# Reshaping a nanobody interface against a ZP domain-containing protein

The target, a ZP domain-containing protein from a Lachnospiraceae bacterium: MGAIRERDNRIDVICQHNRDRTIMPIKIRLTDEYGELQTYMILAYKDLSGQKDYTLPNGILVRGHIRTFECRISVFGTERLIRIAYNADDNIWRIVGV

The starting nanobody, 124 residues long: QVQLVESGGGLVQAGGSLKVSCAASGRIGSINIMAWFRQAPGKEREFVSGITRDGGTLYADSVKGRFTISRDNTKNTVSLQMDSLKPEDTAVYYCAASTYYLYVRFDEKMFDYWGQGTQVTVSS

Computed backbone of the complex, before any changes:
Amino acid sequence: MGAIRERDNRIDVICQHNRDRTIMPIKIRLTDEYGELQTYMILAYKDLSGQKDYTLPNGILVRGHIRTFECRISVFGTERLIRIAYNADDNIWRIVGV
Amino acid sequence: QVQLVESGGGLVQAGGSLKVSCAASGRIGSINIMAWFRQAPGKEREFVSGITRDGGTLYADSVKGRFTISRDNTKNTVSLQMDSLKPEDTAVYYCAASTYYLYVRFDEKMFDYWGQGTQVTVSS
């Protein structure tokens, strides 16, 4: 059950990696409520990664390789707020909240 | 929290100039954009000008060529130099700050912090 959930929240992200090591998420692609892959433009984002190390509910300490972003996206003209995370160890992006 | 305090508003004759300033204090390290909005009586608040952390500037079409936004990072101050003022520029001018990086438009709902506003009145 946990492995299936992890795969269900994986997303595709077009992003820019800057030379100062910051990351700019530009577009996301995820599965909509009808099972179709949809691409959404990011209208604005906020980098939450500078908050600090944090502990997951299962007690695991997460250090500095997770970059978390709060994004405003356009879904058929309606603005929606999502949170996405990038893991630099495996280069995987995940949706981690709506 | 971030606090924004505007200053420099006042009364000026058409064709004149005025400078408004905004001092930012508090947890300003997360601010990516500072901007000016204005609201005339009976109208909705509208974007005037913005400046990014990297020094990029943006202006509403109605003020291009007349207004200049600048930033003093040592004083955490953003200023708007307003030249060739017109009666249509009469409004309360608000300083705003955002922790978001904005790709598209400077909508007011994208701004986290707001000043109290300063009145600018341009007489004909």

The site consists mostly of target strands. It combines hydrophobic residues (M24, P25, I26, M41, I42, L43, A44, Y45, L81) with charged ones (K46, E70, R72, E79), and the nanobody meets it with its CDR3 loop. Both chains are numbered sequentially, with no antibody numbering scheme.

All structures and binding effects here are computed, not measured. Each variant is compared with the baseline, the best design so far, which begins as the starting nanobody.

## 1. Y101R

Nanobody Y101 rests against target Y45, and their backbones share a hydrogen bond. For Y101R, the model expects binding to hold roughly steady, and the baseline stays. Arginine keeps both interactions, probably because the bond needs no particular side chain and arginine's long stem can lie against a ring.

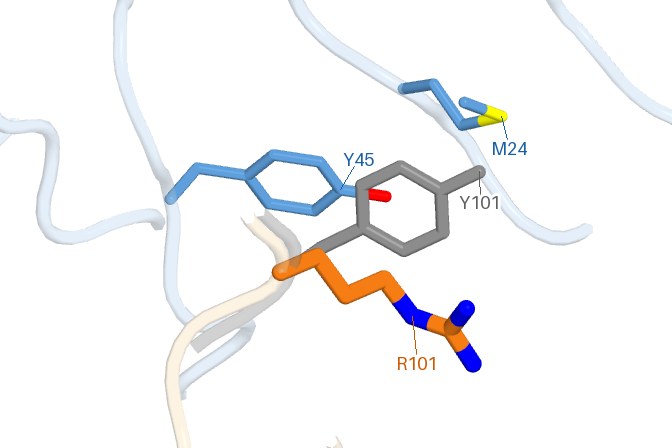
Y101R near target M24 and Y45, with the old side chain gray, the new one orange and target residues blue. These views use one predicted model apiece and draw its polar contacts as dashes; only those that persist from model to model count as bonds in the text.

## 2. Y100N/L102F/Y103F

Y100 lies against target A44, Y45, K46 and R72 and hydrogen-bonds to E70 and R72. L102 grazes target L43 and A44. Y103 covers target M24, P25, I26, I42, L43 and Y45, bonding to the backbones of P25 and L43.

This variant's predicted affinity is far below the baseline's. No reliable pose emerges, so the cause is uncertain, though asparagine removes a broadly engaged ring.

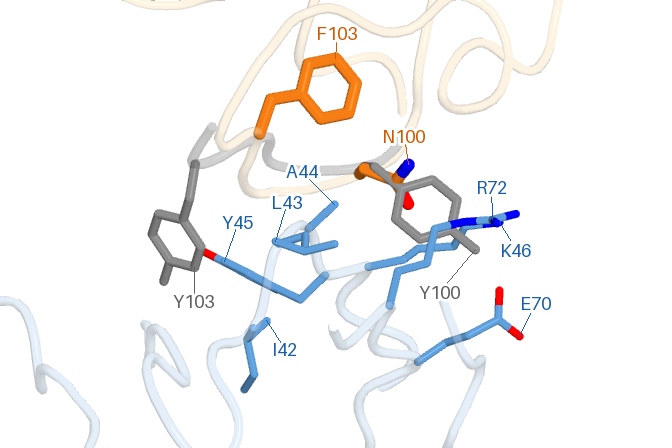
Y103F and Y100N, laid onto the earlier design's pose, near target L43, Y45, E70 and R72.

## 3. Y103I/K109D/M110N

Besides Y103, this changes K109, which forms a salt bridge with target E79, and M110, which leans on target R72. Engineered into the baseline, the substitutions are predicted to loosen binding greatly. The model cannot place the variant confidently. Aspartate may repel E79, but its effect is not isolated.

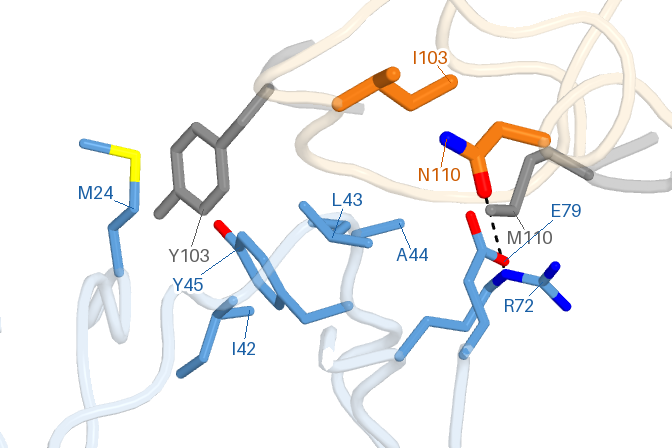
Y103I and M110N near target I42, Y45, R72 and E79.

## 4. Y100F

Phenylalanine removes just the hydroxyl of Y100, the residue bonded to target E70 and R72. The model expects binding to fall and finds no dependable pose. A plain benzene ring may offer too little reach or polarity for this partly charged surface.

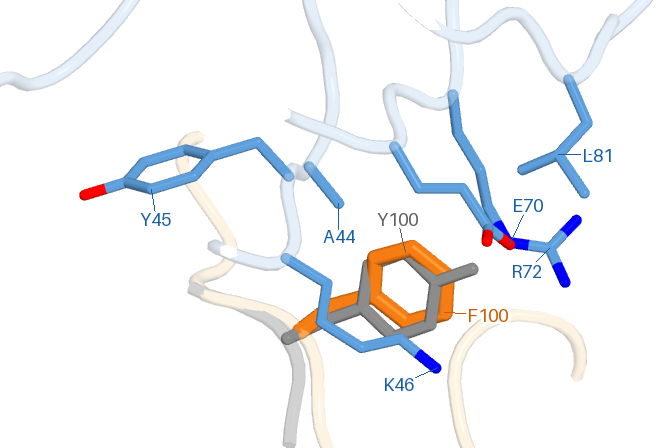
Y100F near target K46, E70 and R72.

## 5. Y103T/K109D

These substitutions replace the ring on the target's hydrophobic patch and the lysine paired with target E79. Predicted affinity is lower than the baseline's, and the pose is uncertain. Threonine may cover too little of the patch, or the charge reversal may be responsible.

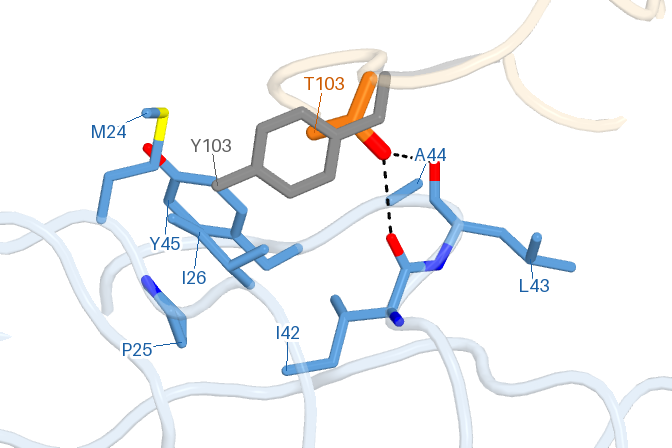
Y103T near target M24, I42 and Y45.

## 6. Y100F/L102N

Y100 again loses its hydroxyl, while L102, at the fringe of target L43 and A44, turns polar. The pair loosens modelled binding and yields no trustworthy pose. Y100F alone does likewise, so little can be learned about L102N.

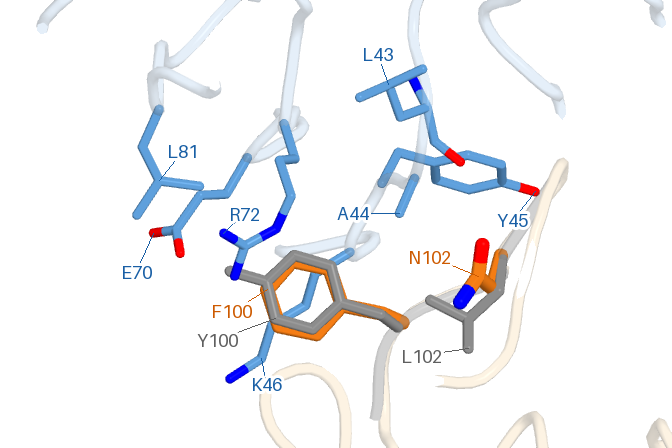
Y100F and L102N near target L43, A44, E70 and R72.

## 7. Y100D/V104L

Y100 spans target A44 to K46 and reaches E70 and R72, while V104 sits on target L43. The model expects binding to fall sharply, with no settled pose. Aspartate plausibly sacrifices the ring's packing and brings negative charge near E70, though V104L may contribute.

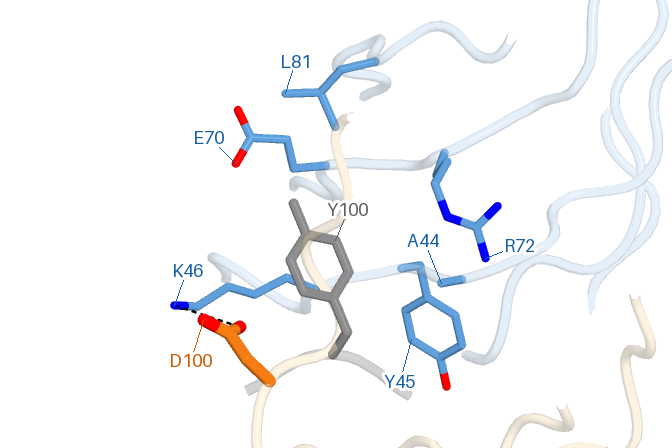
Y100D near target K46, E70 and R72.

## 8. Y100W

Tryptophan replaces the tyrosine bonded to target E70 and R72. The variant's predicted affinity is higher, and it becomes the baseline.

W100 loses those hydrogen bonds but packs against target A44, Y45, K46, E70 and R72. Its broad ring probably compensates by covering the stems of the charged side chains. Phenylalanine offers neither this breadth nor tyrosine's hydroxyl.

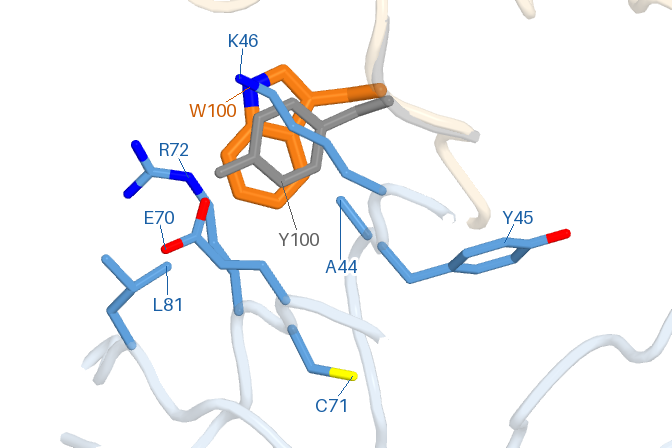
Y100W near target A44, Y45, K46, E70 and R72.

## 9. Y101F/L102V

In this baseline, Y101 touches target M24 as well as Y45, and L102 still skims L43 and A44. The substitutions are predicted to loosen binding and are dropped. F101 keeps its Y45 interactions but loses M24, while V102 settles against A44. Neither shift clearly explains the decline.

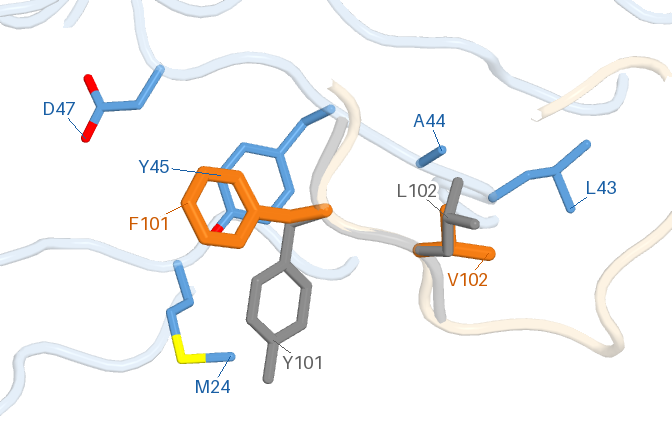
Y101F and L102V near target M24, A44 and Y45.

## 10. M34T/Y101R/Y103L

M34, in CDR1, has no lasting target contact. Y101 and Y103 both touch target M24 and Y45, with Y103 extending to P25 and I26. The model expects binding to rise, and all three substitutions carry forward.

T34 stays off the interface, and R101 holds target Y45 but not M24. L103 gives up P25 and I26, yet packs against M24, I42 and Y45 and keeps the L43 backbone bond. Leucine may suit the core of this patch, but no single substitution can be credited.

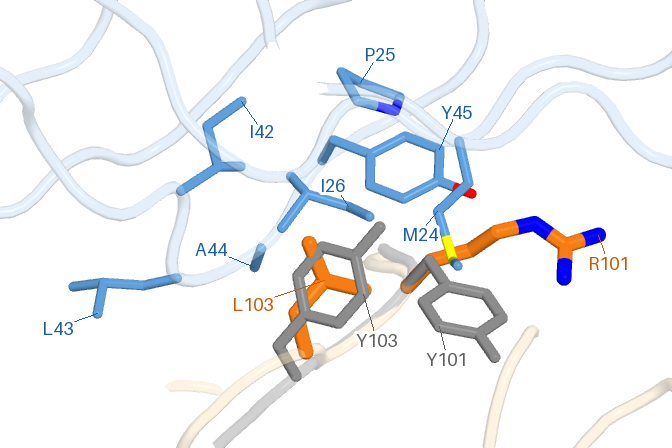
Y103L and Y101R near target M24, I42, L43 and Y45.

## 11. D107R/M110L

D107 makes no steady target contact, and M110 rests on target R72. Predicted affinity is far lower than the baseline's. Yet R107 gains a salt bridge with target E79 and L110 still meets R72, so the contacts do not explain the loss.

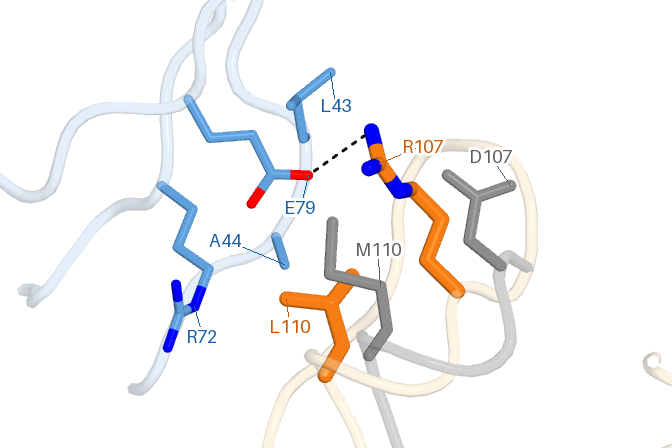
M110L and D107R near target R72 and E79.

## 12. N32Q/K109S

N32, in CDR1, has no stable target contact, and K109 now only brushes target R72 and E79. Together, the substitutions tighten modelled binding, giving a new baseline. Q32 stays off the interface and S109 just grazes R72. Removing a positive charge beside that arginine may help, but the two effects cannot be separated.

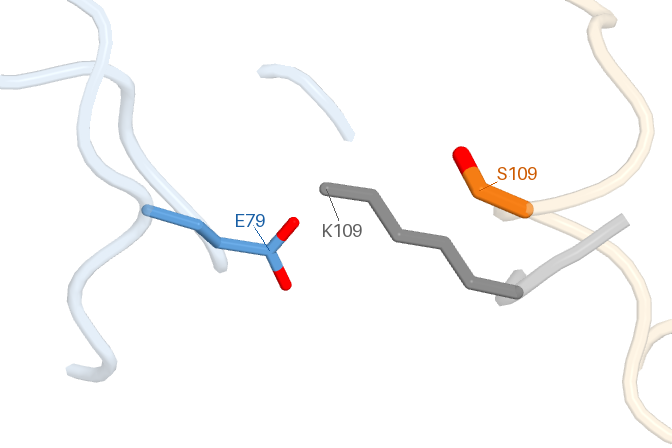
K109S near target E79.

## 13. L103V

L103 fits against target M24, I42 and Y45 and bonds to the L43 backbone. For L103V, the model expects binding to fall steeply.

Valine keeps these contacts and adds packing against target L43, which also gains a backbone bond with nanobody V104. More contacts need not mean a better fit: a shorter side chain, branched next to the backbone, may fill the patch poorly.

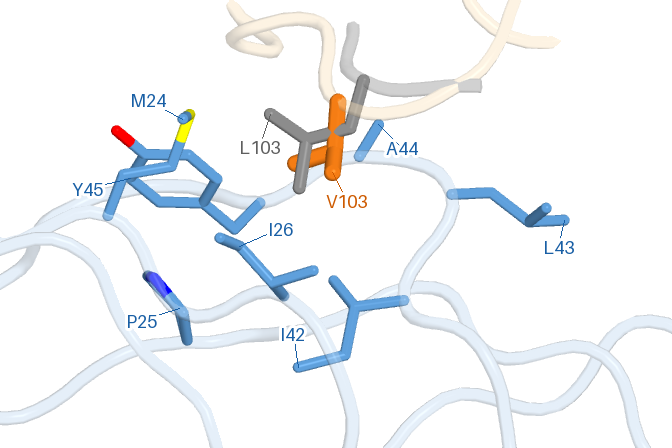
L103V near target M24, I42, L43 and Y45.

## 14. L102F/R105L/S109W

All three residues touch the target lightly: L102 at L43 and A44, R105 at L43 and E79, and S109 at R72. Predicted affinity is far lower, and no convincing pose appears. The bulky rings may crowd the interface, or the loop may need R105.

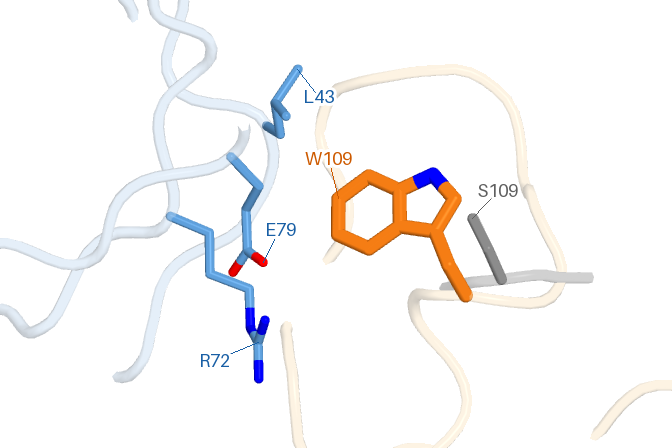
S109W near target L43, R72 and E79.

## 15. L102A/S109F

This shrinks L102, beside target L43 and A44, and enlarges S109, beside target R72. The pair is predicted to loosen binding greatly, again leaving the pose unresolved. A ring at 109 is a shared suspect with the previous variant, but both also alter L102.

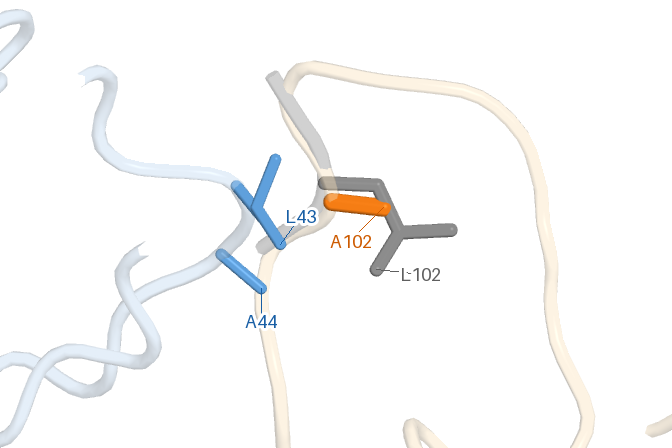
L102A near target L43 and A44.

## 16. R101Y/L103Y/R105S

R101 and L103, both against target Y45, revert to tyrosine, and serine replaces R105 at the edge of target L43 and E79. The model expects binding to fall sharply. The tyrosines recover their earlier contacts, while S105 has no steady partner. Undoing earlier substitutions and losing R105 could both matter.

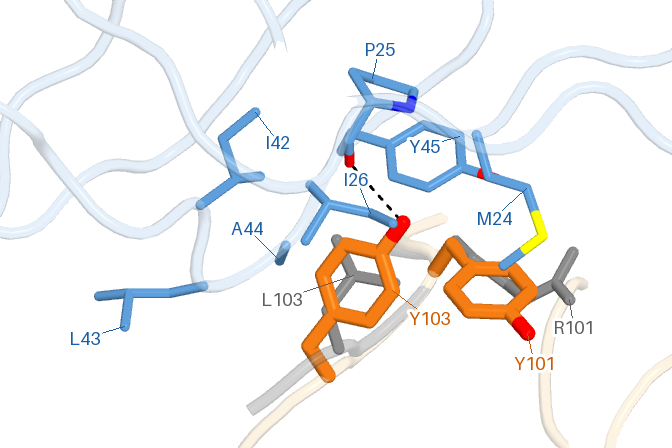
L103Y and R101Y near target M24, P25, I26 and Y45.

## 17. L102V/L103I/R105F

L103 occupies the target's hydrophobic patch, while L102 and R105 skim target L43. Predicted affinity is far below the baseline's. V102 and I103 keep their predecessors' contacts, and F105 makes no lasting one. Isoleucine branches like valine and may fit as poorly, though its role is not isolated.

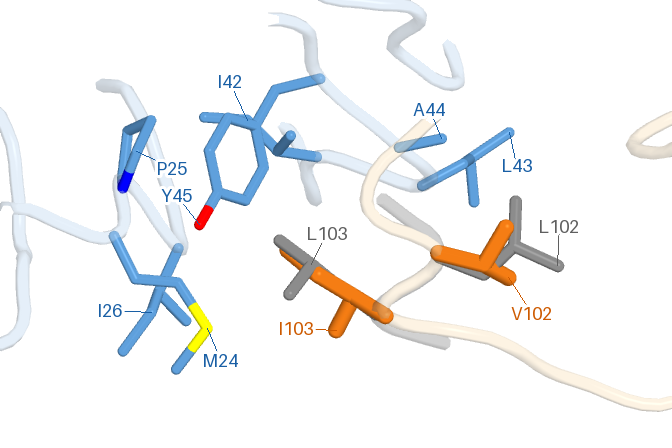
L103I and L102V near target M24, I42, L43 and Y45.

## 18. T99E/W100L/R101I

T99 grazes target K46, W100 covers a surface that now includes target L81, and R101 holds target Y45. The substitutions greatly loosen modelled binding.

E99 gains a salt bridge with target K46, I101 keeps Y45, and new backbone bonds link V104 to target L43 and S109 to target R72. However, L100 retains only A44 and K46, and L103 slips off target M24. The lost packing probably outweighs the polar gains.

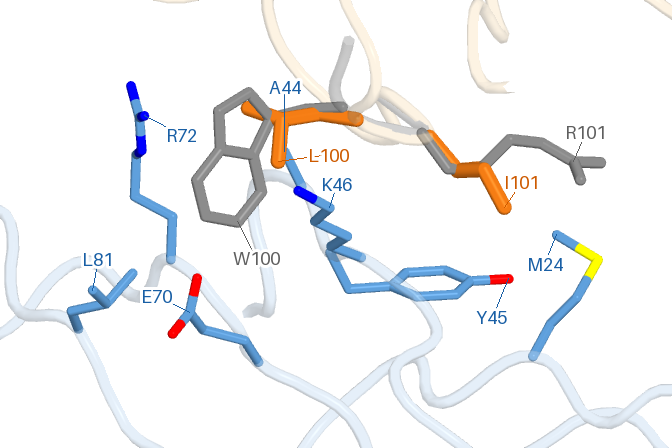
W100L and R101I near target A44, Y45, K46 and R72.

## 19. D107R

D107, which has no steady target partner, now changes alone. The model expects binding to fall steeply. R107 merely brushes target L43, so contacts offer little explanation; aspartate may instead support the loop's shape or charge balance. This substitution could also account for the loss in variant 11.

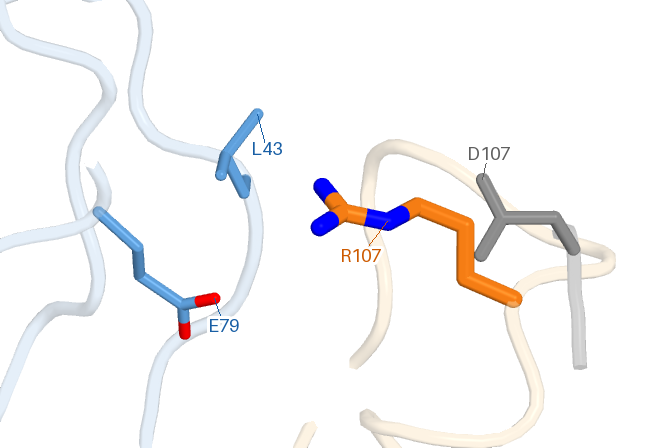
D107R near target L43 and E79.

## The resulting design

The best design is variant 12, which carries N32Q/M34T/Y100W/Y101R/Y103L/K109S. It has a confidently modelled interface and is predicted to bind far better than the starting nanobody.

Its sequence: QVQLVESGGGLVQAGGSLKVSCAASGRIGSIQITAWFRQAPGKEREFVSGITRDGGTLYADSVKGRFTISRDNTKNTVSLQMDSLKPEDTAVYYCAASTWRLLVRFDESMFDYWGQGTQVTVSS

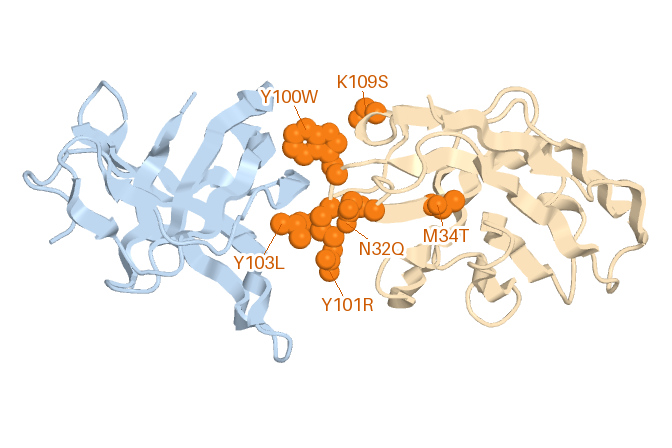
The whole final complex, with the target pale blue, the nanobody pale orange and side chains that differ from the start as orange spheres.

## What this target wants

The predictions favor a CDR3 that hydrogen-bonds to the target backbone at L43 and Y45 and packs closely around that strand. Nanobody position 100 prefers a large aromatic, tryptophan over tyrosine, spread across target A44, Y45, K46, E70, R72 and L81. Position 101 accepts arginine or tyrosine against target Y45. At 103, the favored design has leucine on target M24, I42 and Y45. V104 adds hydrophobic packing on target M41 and L43, and M110 on L43 and R72.

The predictions argue against phenylalanine at 100, valine at 103 and arginine at 107. Evidence from combined substitutions also cautions against smaller residues at 100, acidic or bulky ones at 109, and replacing L102 or R105. Overall, the model favors well-fitted packing here, and no variant that adds a salt bridge improves predicted binding.